Q: The target is a bacterial response regulator: MKKILIVDDSVSIANAMRRALESLRYEVETLHESATFFDGRVTAFDPDLLILDINMPRFDGFYVLEMAKKINTCPRAKFLMCSTKIFEQDLNRARSLGADDFLIKPFNAAELTAKISALIGPP

The starting binder is a nanobody: EVQLVESGGGLVQAGGSLRLSCVASGIITDDSLLAWYRQPPGNERDWVATIYRTRTGYADSVKGRFTVSRDNAKNTLYLQMNSLEPEDTATYYCWDPERRIWGQGTLVTVSS

Modelled complex:
């Protein structure tokens, strides 16, 4: 069973995504406080995919991505960045930091599923 | 082998202040991601504060009362705790996620 971690400060958005992905037979966890990304729980979950929101308080998604790569937290995981706006500088920055793909809010379940299947395959 | 040693804990009355130190046996730089956690009696370890480069972050329960800082020349991470409340009673730990090490902890008891 493929494992997905959703990192998003919006509890309602993260839970809606979790429900959709669990209905598709993925194992899903959520993390709402980006500052706790590195305390060992993410490594213990060992996700195949991280869906990482860019706009978060204290430590944004770019920061989490940069540090996760620097300290090799999830070396086999794919990183799907999630944003409400598409700016070319954000896309270029995420790619240079090692992101695997991007998902633009708002999105529907089909768009989410297509991105996930392309990155990690079926559940 | 790098070690982290916390100190500065003790008994303090509500409304008081305390400064915790975490001394690393290895080198700390601005690129070091370092954090404070606390474990209240009978509870799980909770995040308190994180520092990396010029950015700091605080748990909502401590924001405005606690300040994290570091002195790279002394390889030391600090936590200044002001306006202490009984709910702040816990063992406080420093955490270095790059090296994957926790300190041994220092006990803070806040009496009413």
């Amino acid at each position: 069973m493929k494992k997905i971690l959703i990192v998003d400060d919006s509890v309602s958005i993260a839970n809606a995504m979790r429900r959709a992905l669990e209905s598709l037979r993925y194992e899903v966890e959520t993390l709402h406080e980006s500052a706790t990304f590195f305390d060992g729980r993410v490594t213990a979950f060992d996700p195949d995919l991280l869906i990482l929101d860019i706009n978060m308080p204290r430590f944004d998604g770019f920061y989490v991505l940069e540090m996760a790569k620097k300290i090799n937290t999830c070396p086999r995981a794919k990183f799907l960045m999630c944003s409400t706006k598409i700016f070319e500088q954000d896309l270029n920055r995420a790619r240079s930091l090692g992101a695997d793909d991007f998902l633009i809010k708002p999105f529907n379940a089909a768009e989410l599923t297509a991105k996930i299947s392309a990155l990690i395959g079926p559940p | 082998e790098v070690q982290l040693v916390e100190s500065g804990g003790g008994l303090v009355q509500a409304g008081g202040s305390l400064r915790l130190s975490c001394v690393a046996s290895g080198i700390i730089t601005d690129d070091s991601l370092l954090a404070w956690y606390r474990q209240p009696p009978g509870n799980e370890r909770d995040w308190v504060a994180t520092i990396y480069r010029t950015r700091t972050g605080y748990a909502d329960s401590v924001k405005g009362r606690f300040t994290v800082s570091r002195d790279n020349a002394k390889n030391t991470l600090y936590l200044q705790m002001n306006s202490l409340e009984p709910e702040d009673t816990a063992t406080y730990y420093c955490w270095d996620p790059e090296r994957r090490i926790w300190g041994q902890g220092t006990l803070v008891t806040v009496s009413s």

Where do they meet?

A: The site spans target helix residues Y63, E66, M67, K70 and I71, and loops carrying F38, D39, R58 and F59. The binder covers it with L33 in CDR1, T50, Y52, R53 and R55 in CDR2, and W95, P97 and E98 in CDR3, helped by framework Y37 and W47. Numbering is sequential along each chain and follows no antibody scheme. All structures and outcomes here are computed predictions about the interface, not measurements.

Q: What does R55W in CDR2 do?

A: Predicted binding is much weaker. The arginine lies against target Y63, whereas the mutant cannot be placed reliably. A rigid indole may fit poorly where a flexible, charged chain sits.

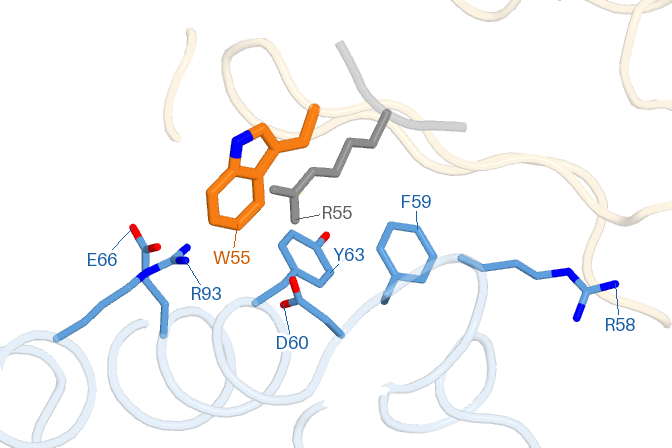
R55W near target F59, D60 and Y63, with the old side chain gray, the new one orange and target residues blue. Throughout, dashed lines are the polar contacts of just the one model drawn; a bond that most other predictions lack is treated as absent in the text.

Q: How about D31R/Y58H, in CDR1 and CDR2?

A: This mutant is a far poorer predicted binder, with no dependable pose. Binder D31 has a backbone hydrogen bond with target K70, and binder Y58 grazes target R58. Arginine near that lysine could be repelled, but the two changes cannot be separated.

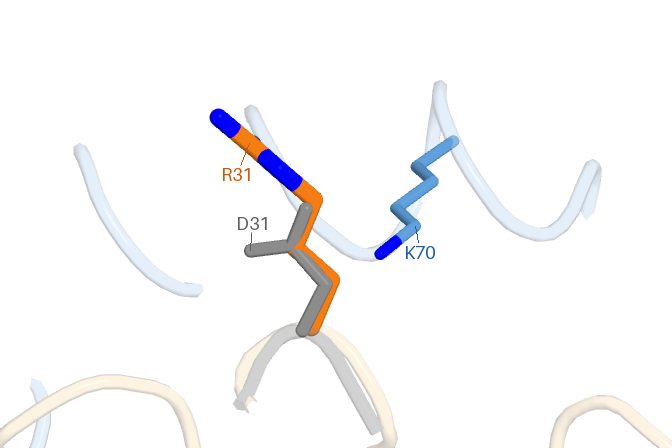
D31R beside target K70, with the mutant laid onto the earlier pose.

Q: And R53G in CDR2?

A: Predicted affinity is about the same, so the starting sequence remains the working design. Glycine gives up the salt bridge to target E66 and makes no lasting contact, suggesting that this charge pair adds little overall.

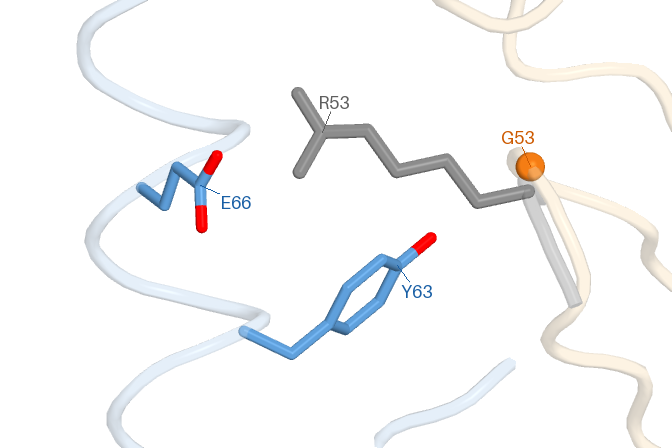
R53G with target Y63 and E66.

Q: What happens with R55A/T56S, neighbours in that loop?

A: The pair is predicted to diminish binding. Alanine touches target F59 in place of arginine's contact with Y63, while serine, like threonine, only brushes F59. Losing the long side chain is a plausible cause, though it is not isolated.

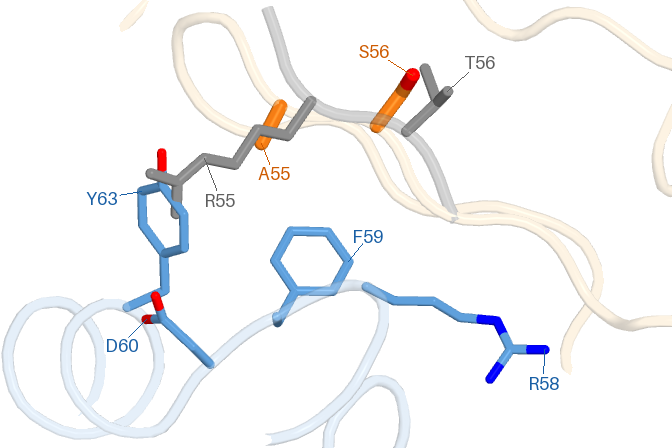
R55A/T56S near target F59 and Y63.

Q: What about Y52R, also in CDR2?

A: Predicted affinity decreases sharply. Tyrosine rests on target Y63 and M67, and with arginine the binder's placement becomes uncertain. This largely nonpolar patch probably accommodates a charge badly.

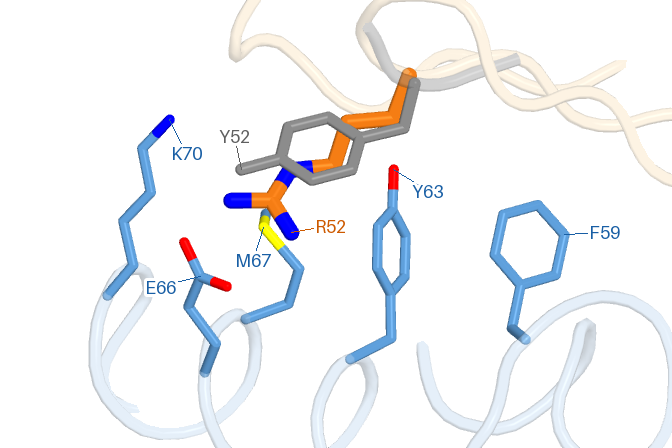
Y52R laid onto the earlier pose, near target Y63, M67 and K70.

Q: Over in CDR3, how does P97K fare?

A: It is expected to be a much weaker binder. Proline sits against target F38, and no reliable complex emerges with lysine. A charged tip may be unwelcome beside that aromatic ring.

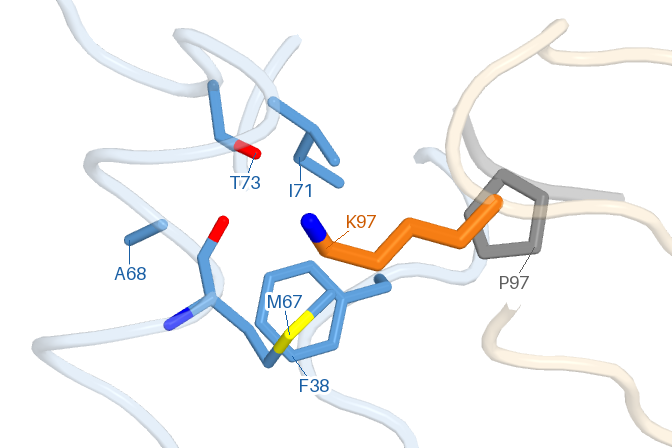
P97K overlaid on the earlier pose, with target F38, M67 and I71.

Q: What comes of R53H/R55W in CDR2?

A: Predicted binding is far weaker, and the pose is unresolved. The two arginines normally meet target E66 and Y63. R55W alone is similarly damaging, so the histidine need not be responsible.

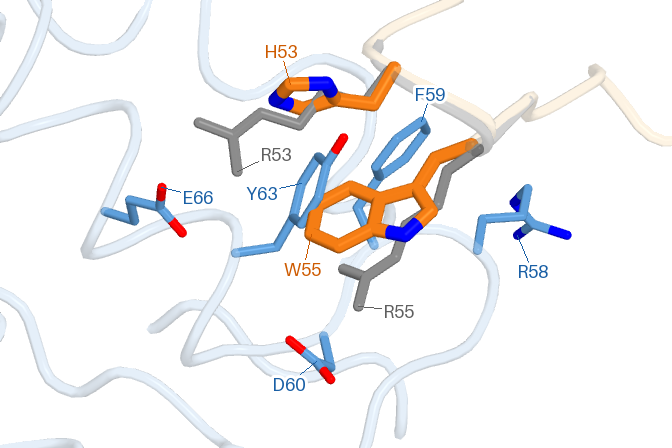
R53H/R55W laid onto the earlier pose, near target Y63 and E66.

Q: And G57S/P97I, spanning CDR2 and CDR3?

A: Together they are predicted to diminish binding greatly. Glycine skims target F59 and proline contacts target F38, but the mutant has no trustworthy pose. Either a side chain at 57 or a branched residue at 97 might disturb the fit.

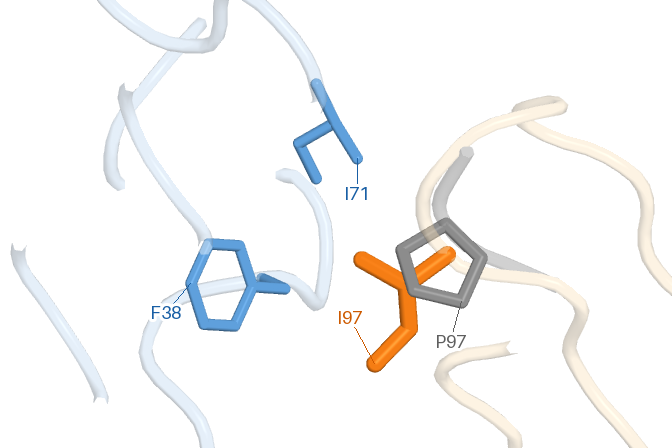
P97I superimposed on the earlier pose, with target F38 and I71.

Q: What does P97E do?

A: It makes a much poorer predicted binder, again without a settled placement. With both lysine and glutamate faring badly, the surface around target F38 seems to disfavor charge of either sign.

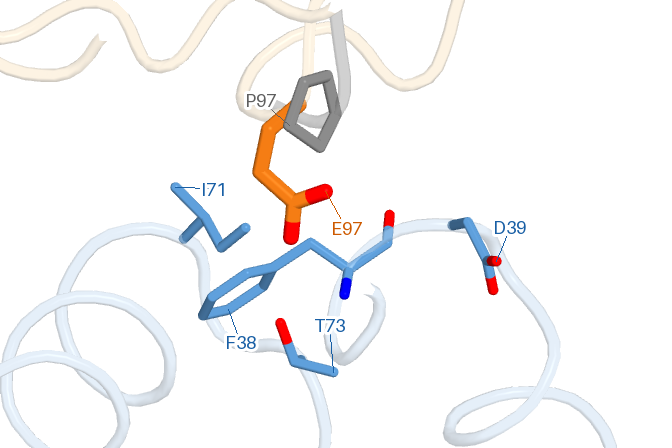
P97E laid onto the earlier pose, near target F38, D39 and I71.

Q: How about L33Q/R100F, in CDR1 and CDR3?

A: Predicted affinity decreases steeply. Leucine nestles against target F38 and M67, while arginine lightly touches the area around target N72. The mutant's contacts are uncertain. A polar amide on the hydrophobic patch is a reasonable suspect, but R100F may contribute.

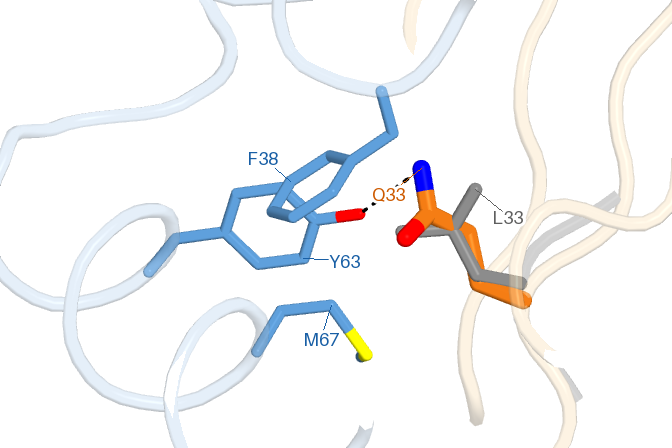
L33Q with target F38, Y63 and M67.

Q: What is the effect of Y58E in CDR2?

A: Predicted binding is stronger, and this becomes the working design. Both tyrosine and glutamate only graze target R58, so direct contacts do not explain the gain. Longer-range attraction to that arginine is one possibility.

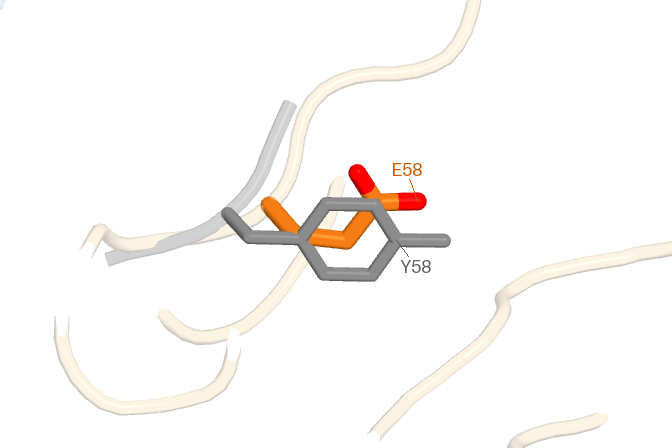
Y58E, with no target residue close enough to be drawn.

Q: With Y58E in place, what does Y52M do?

A: Predicted affinity increases, and the working design now carries Y52M/Y58E. Before the change, tyrosine contacts target Y63 and M67 and hydrogen-bonds to E66. Methionine loses that bond but reaches target F38 and F59 as well as Y63 and M67, and binder R53 gains contact with M67. A flexible, nonpolar chain seems to follow this hydrophobic surface better than a flat ring.

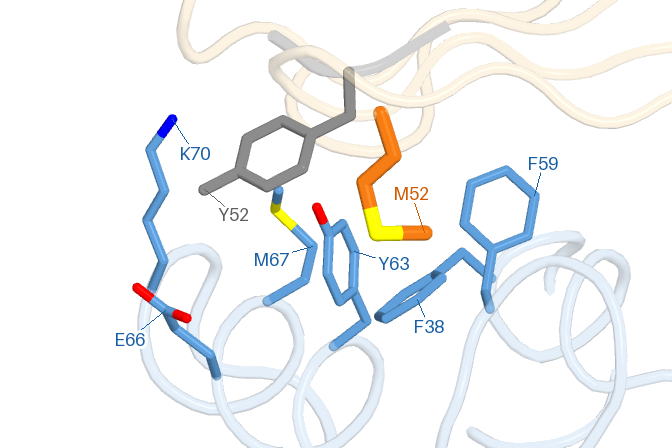
Y52M among target F38, F59, Y63 and M67.

Q: What about M52F/G57V, both in CDR2?

A: The mutant is a far poorer predicted binder than the working design. Phenylalanine meets target M67 and K70, losing methionine's aromatic partners, while valine presses on target R58 and F59. Binder W47 also loses target E33, and binder R53 loses M67. This suggests a shifted interface, which either change could cause.

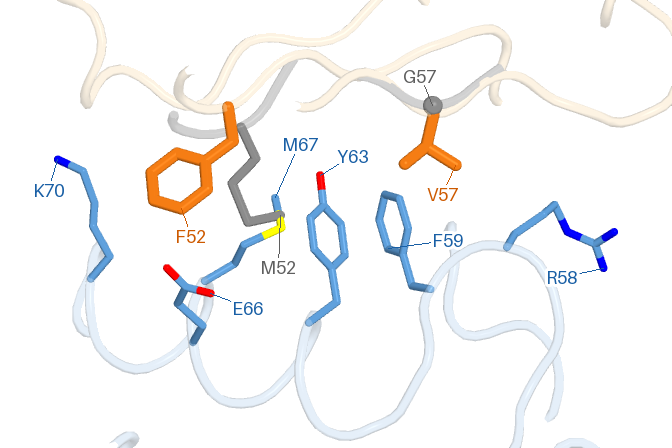
M52F/G57V near target R58, F59, M67 and K70, with the old binder laid onto the new pose.

Q: How does D31F in CDR1 compare?

A: Predicted binding is essentially unchanged, and the change is not kept. Phenylalanine has no consistent partner, and the backbone hydrogen bond to target K70 disappears. Binder D30 and S32 engage K70 instead, through a salt bridge and a hydrogen bond, which may compensate.

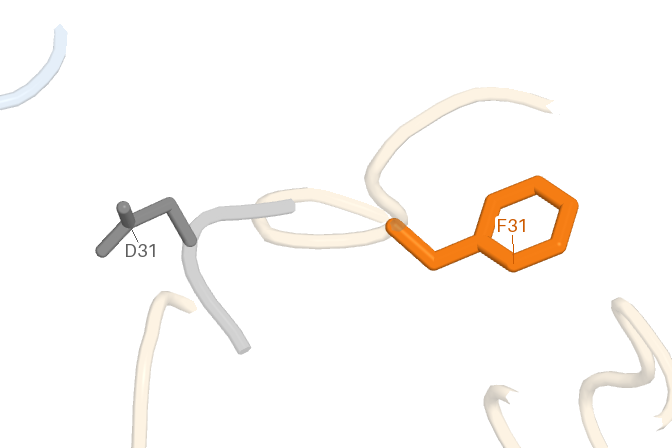
D31F with the old binder laid onto the new pose and no target residue near enough to draw.

Q: And R55V/G57D in CDR2?

A: This is expected to be a weaker binder. Valine keeps arginine's contacts with target F59 and Y63 and adds R58. Aspartate leans on target R58 and F59 but sits near the like charge of target E33, and binder M52 loses F38 and F59. Those costs may outweigh new polar links from binder Y37 to target D39 and binder E98 to target K70.

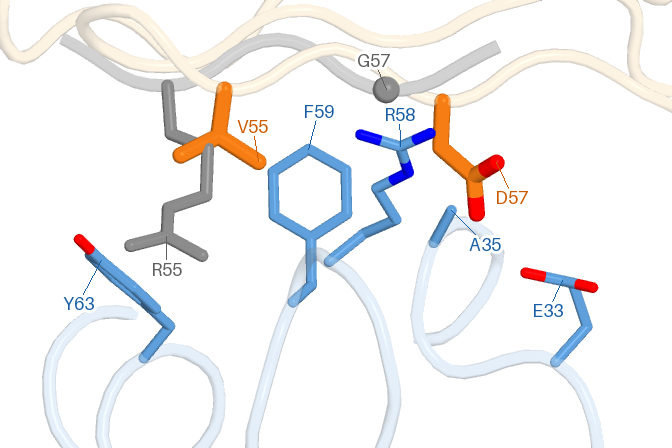
R55V/G57D with target E33, R58, F59 and Y63.

Q: What does D31G do in CDR1?

A: Predicted affinity decreases. The backbone hydrogen bond to target K70 survives, yet binder M52 loses target F38 and binder R53 loses target M67. Since phenylalanine is tolerated here, extra loop flexibility seems a likelier cause than the missing charge.

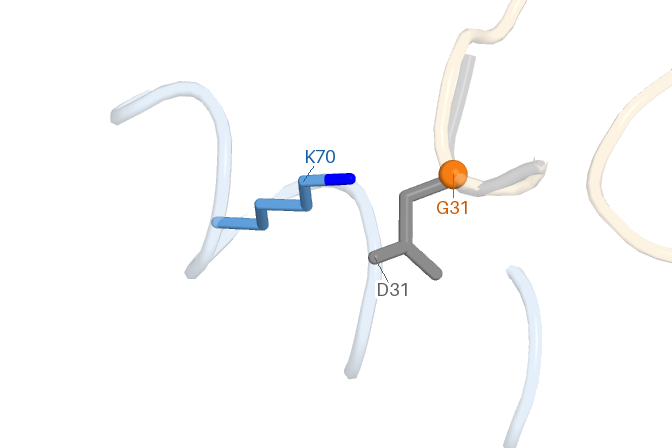
D31G beside target K70.

Q: How about T50V in CDR2?

A: It is predicted to diminish binding severely. Valine retains threonine's contact with target F59 and adds A35, while binder W47 loses target R58. Swapping a hydroxyl for a methyl barely alters size, and these contacts do not fully explain so large an effect.

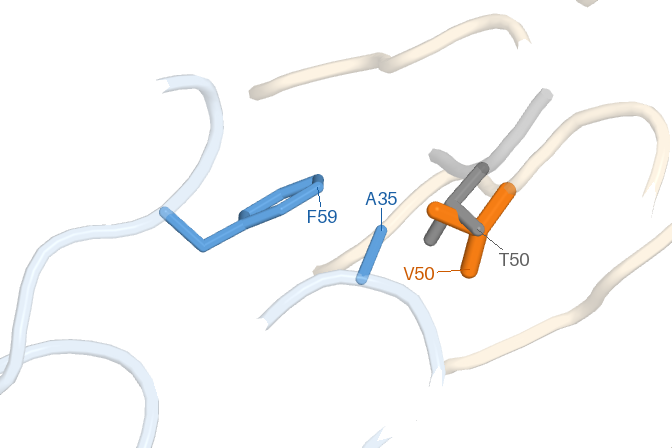
T50V with target A35 and F59.

Q: What does G57V do on its own?

A: Predicted binding is much weaker. Where glycine only skims target R58 and F59, valine sits firmly against them. Despite some new contacts elsewhere, binder W47, M52 and R53 lose target E33, F38 and M67, respectively. The added bulk probably wedges the surfaces out of register. It could also account for the M52F/G57V result, leaving phenylalanine's own effect unknown.

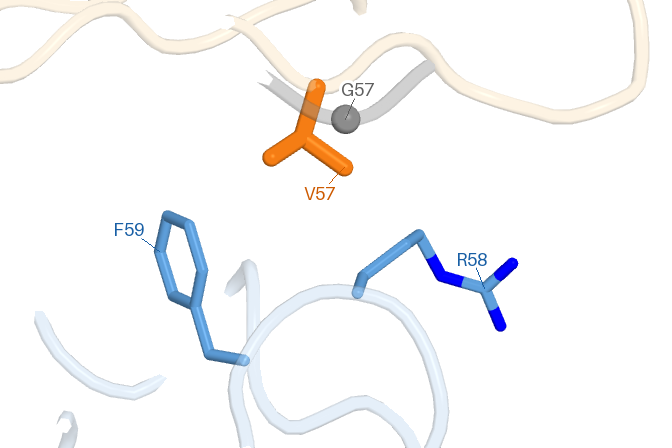
G57V beside target R58 and F59.

Q: And T56I/P97M, in CDR2 and CDR3?

A: The pair is predicted to boost binding, and both join the working design. Isoleucine, like threonine, only brushes target F59, and methionine takes over proline's contact with target F38. Binder L33 trades target F38 for I71, binder M52 gains a backbone hydrogen bond with target Y63, and binder R55 forms a salt bridge with target D60. An uncharged, unbranched chain may suit position 97, but neither change can be credited alone.

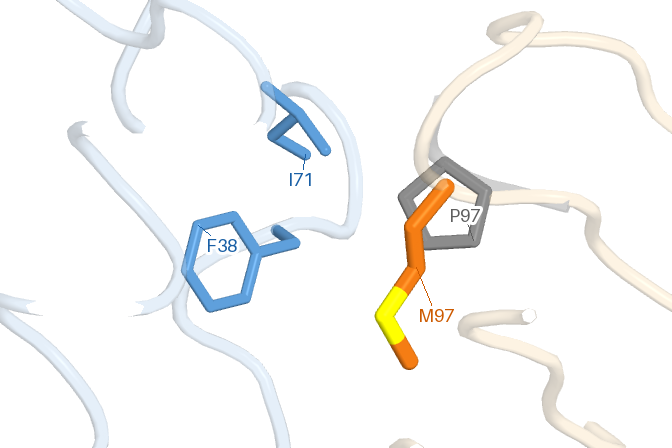
P97M with target F38 and I71.

Q: Which design is best overall?

A: The one carrying Y52M/T56I/Y58E/P97M, a far better predicted binder than the start, with a confidently modelled interface: EVQLVESGGGLVQAGGSLRLSCVASGIITDDSLLAWYRQPPGNERDWVATIMRTRIGEADSVKGRFTVSRDNAKNTLYLQMNSLEPEDTATYYCWDMERRIWGQGTLVTVSS

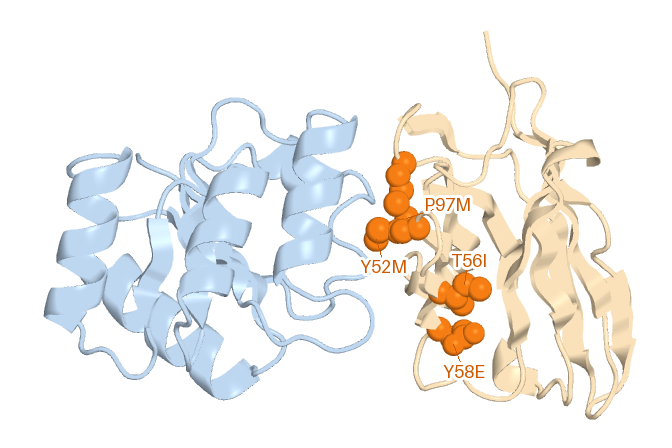
The whole final complex, with the target pale blue, the binder pale orange and side chains that differ from the start as orange spheres.

Q: What does this target want from a binder?

A: The predictions favor pliable, nonpolar side chains over the target's F38, F59, Y63, M67 and I71. Binder M52 is the clearest case, accompanied by L33 and M97, the latter supported only together with I56. Aromatic binder residues Y37, W47 and W95 cover the neighbouring target loops, though their importance is untested.

Around that core, the predictions favor threonine at binder position 50, glycine at 57, arginine at 55 reaching target Y63 and D60, and glutamate at 58 near target R58. The salt bridge from binder R53 appears dispensable in the starting design.

They disfavor arginine at binder position 52, either charge at 97, tryptophan at 55, glycine at 31, and valine at 50 or 57. Extra local contact appears to be a poor trade when it disturbs the packing elsewhere.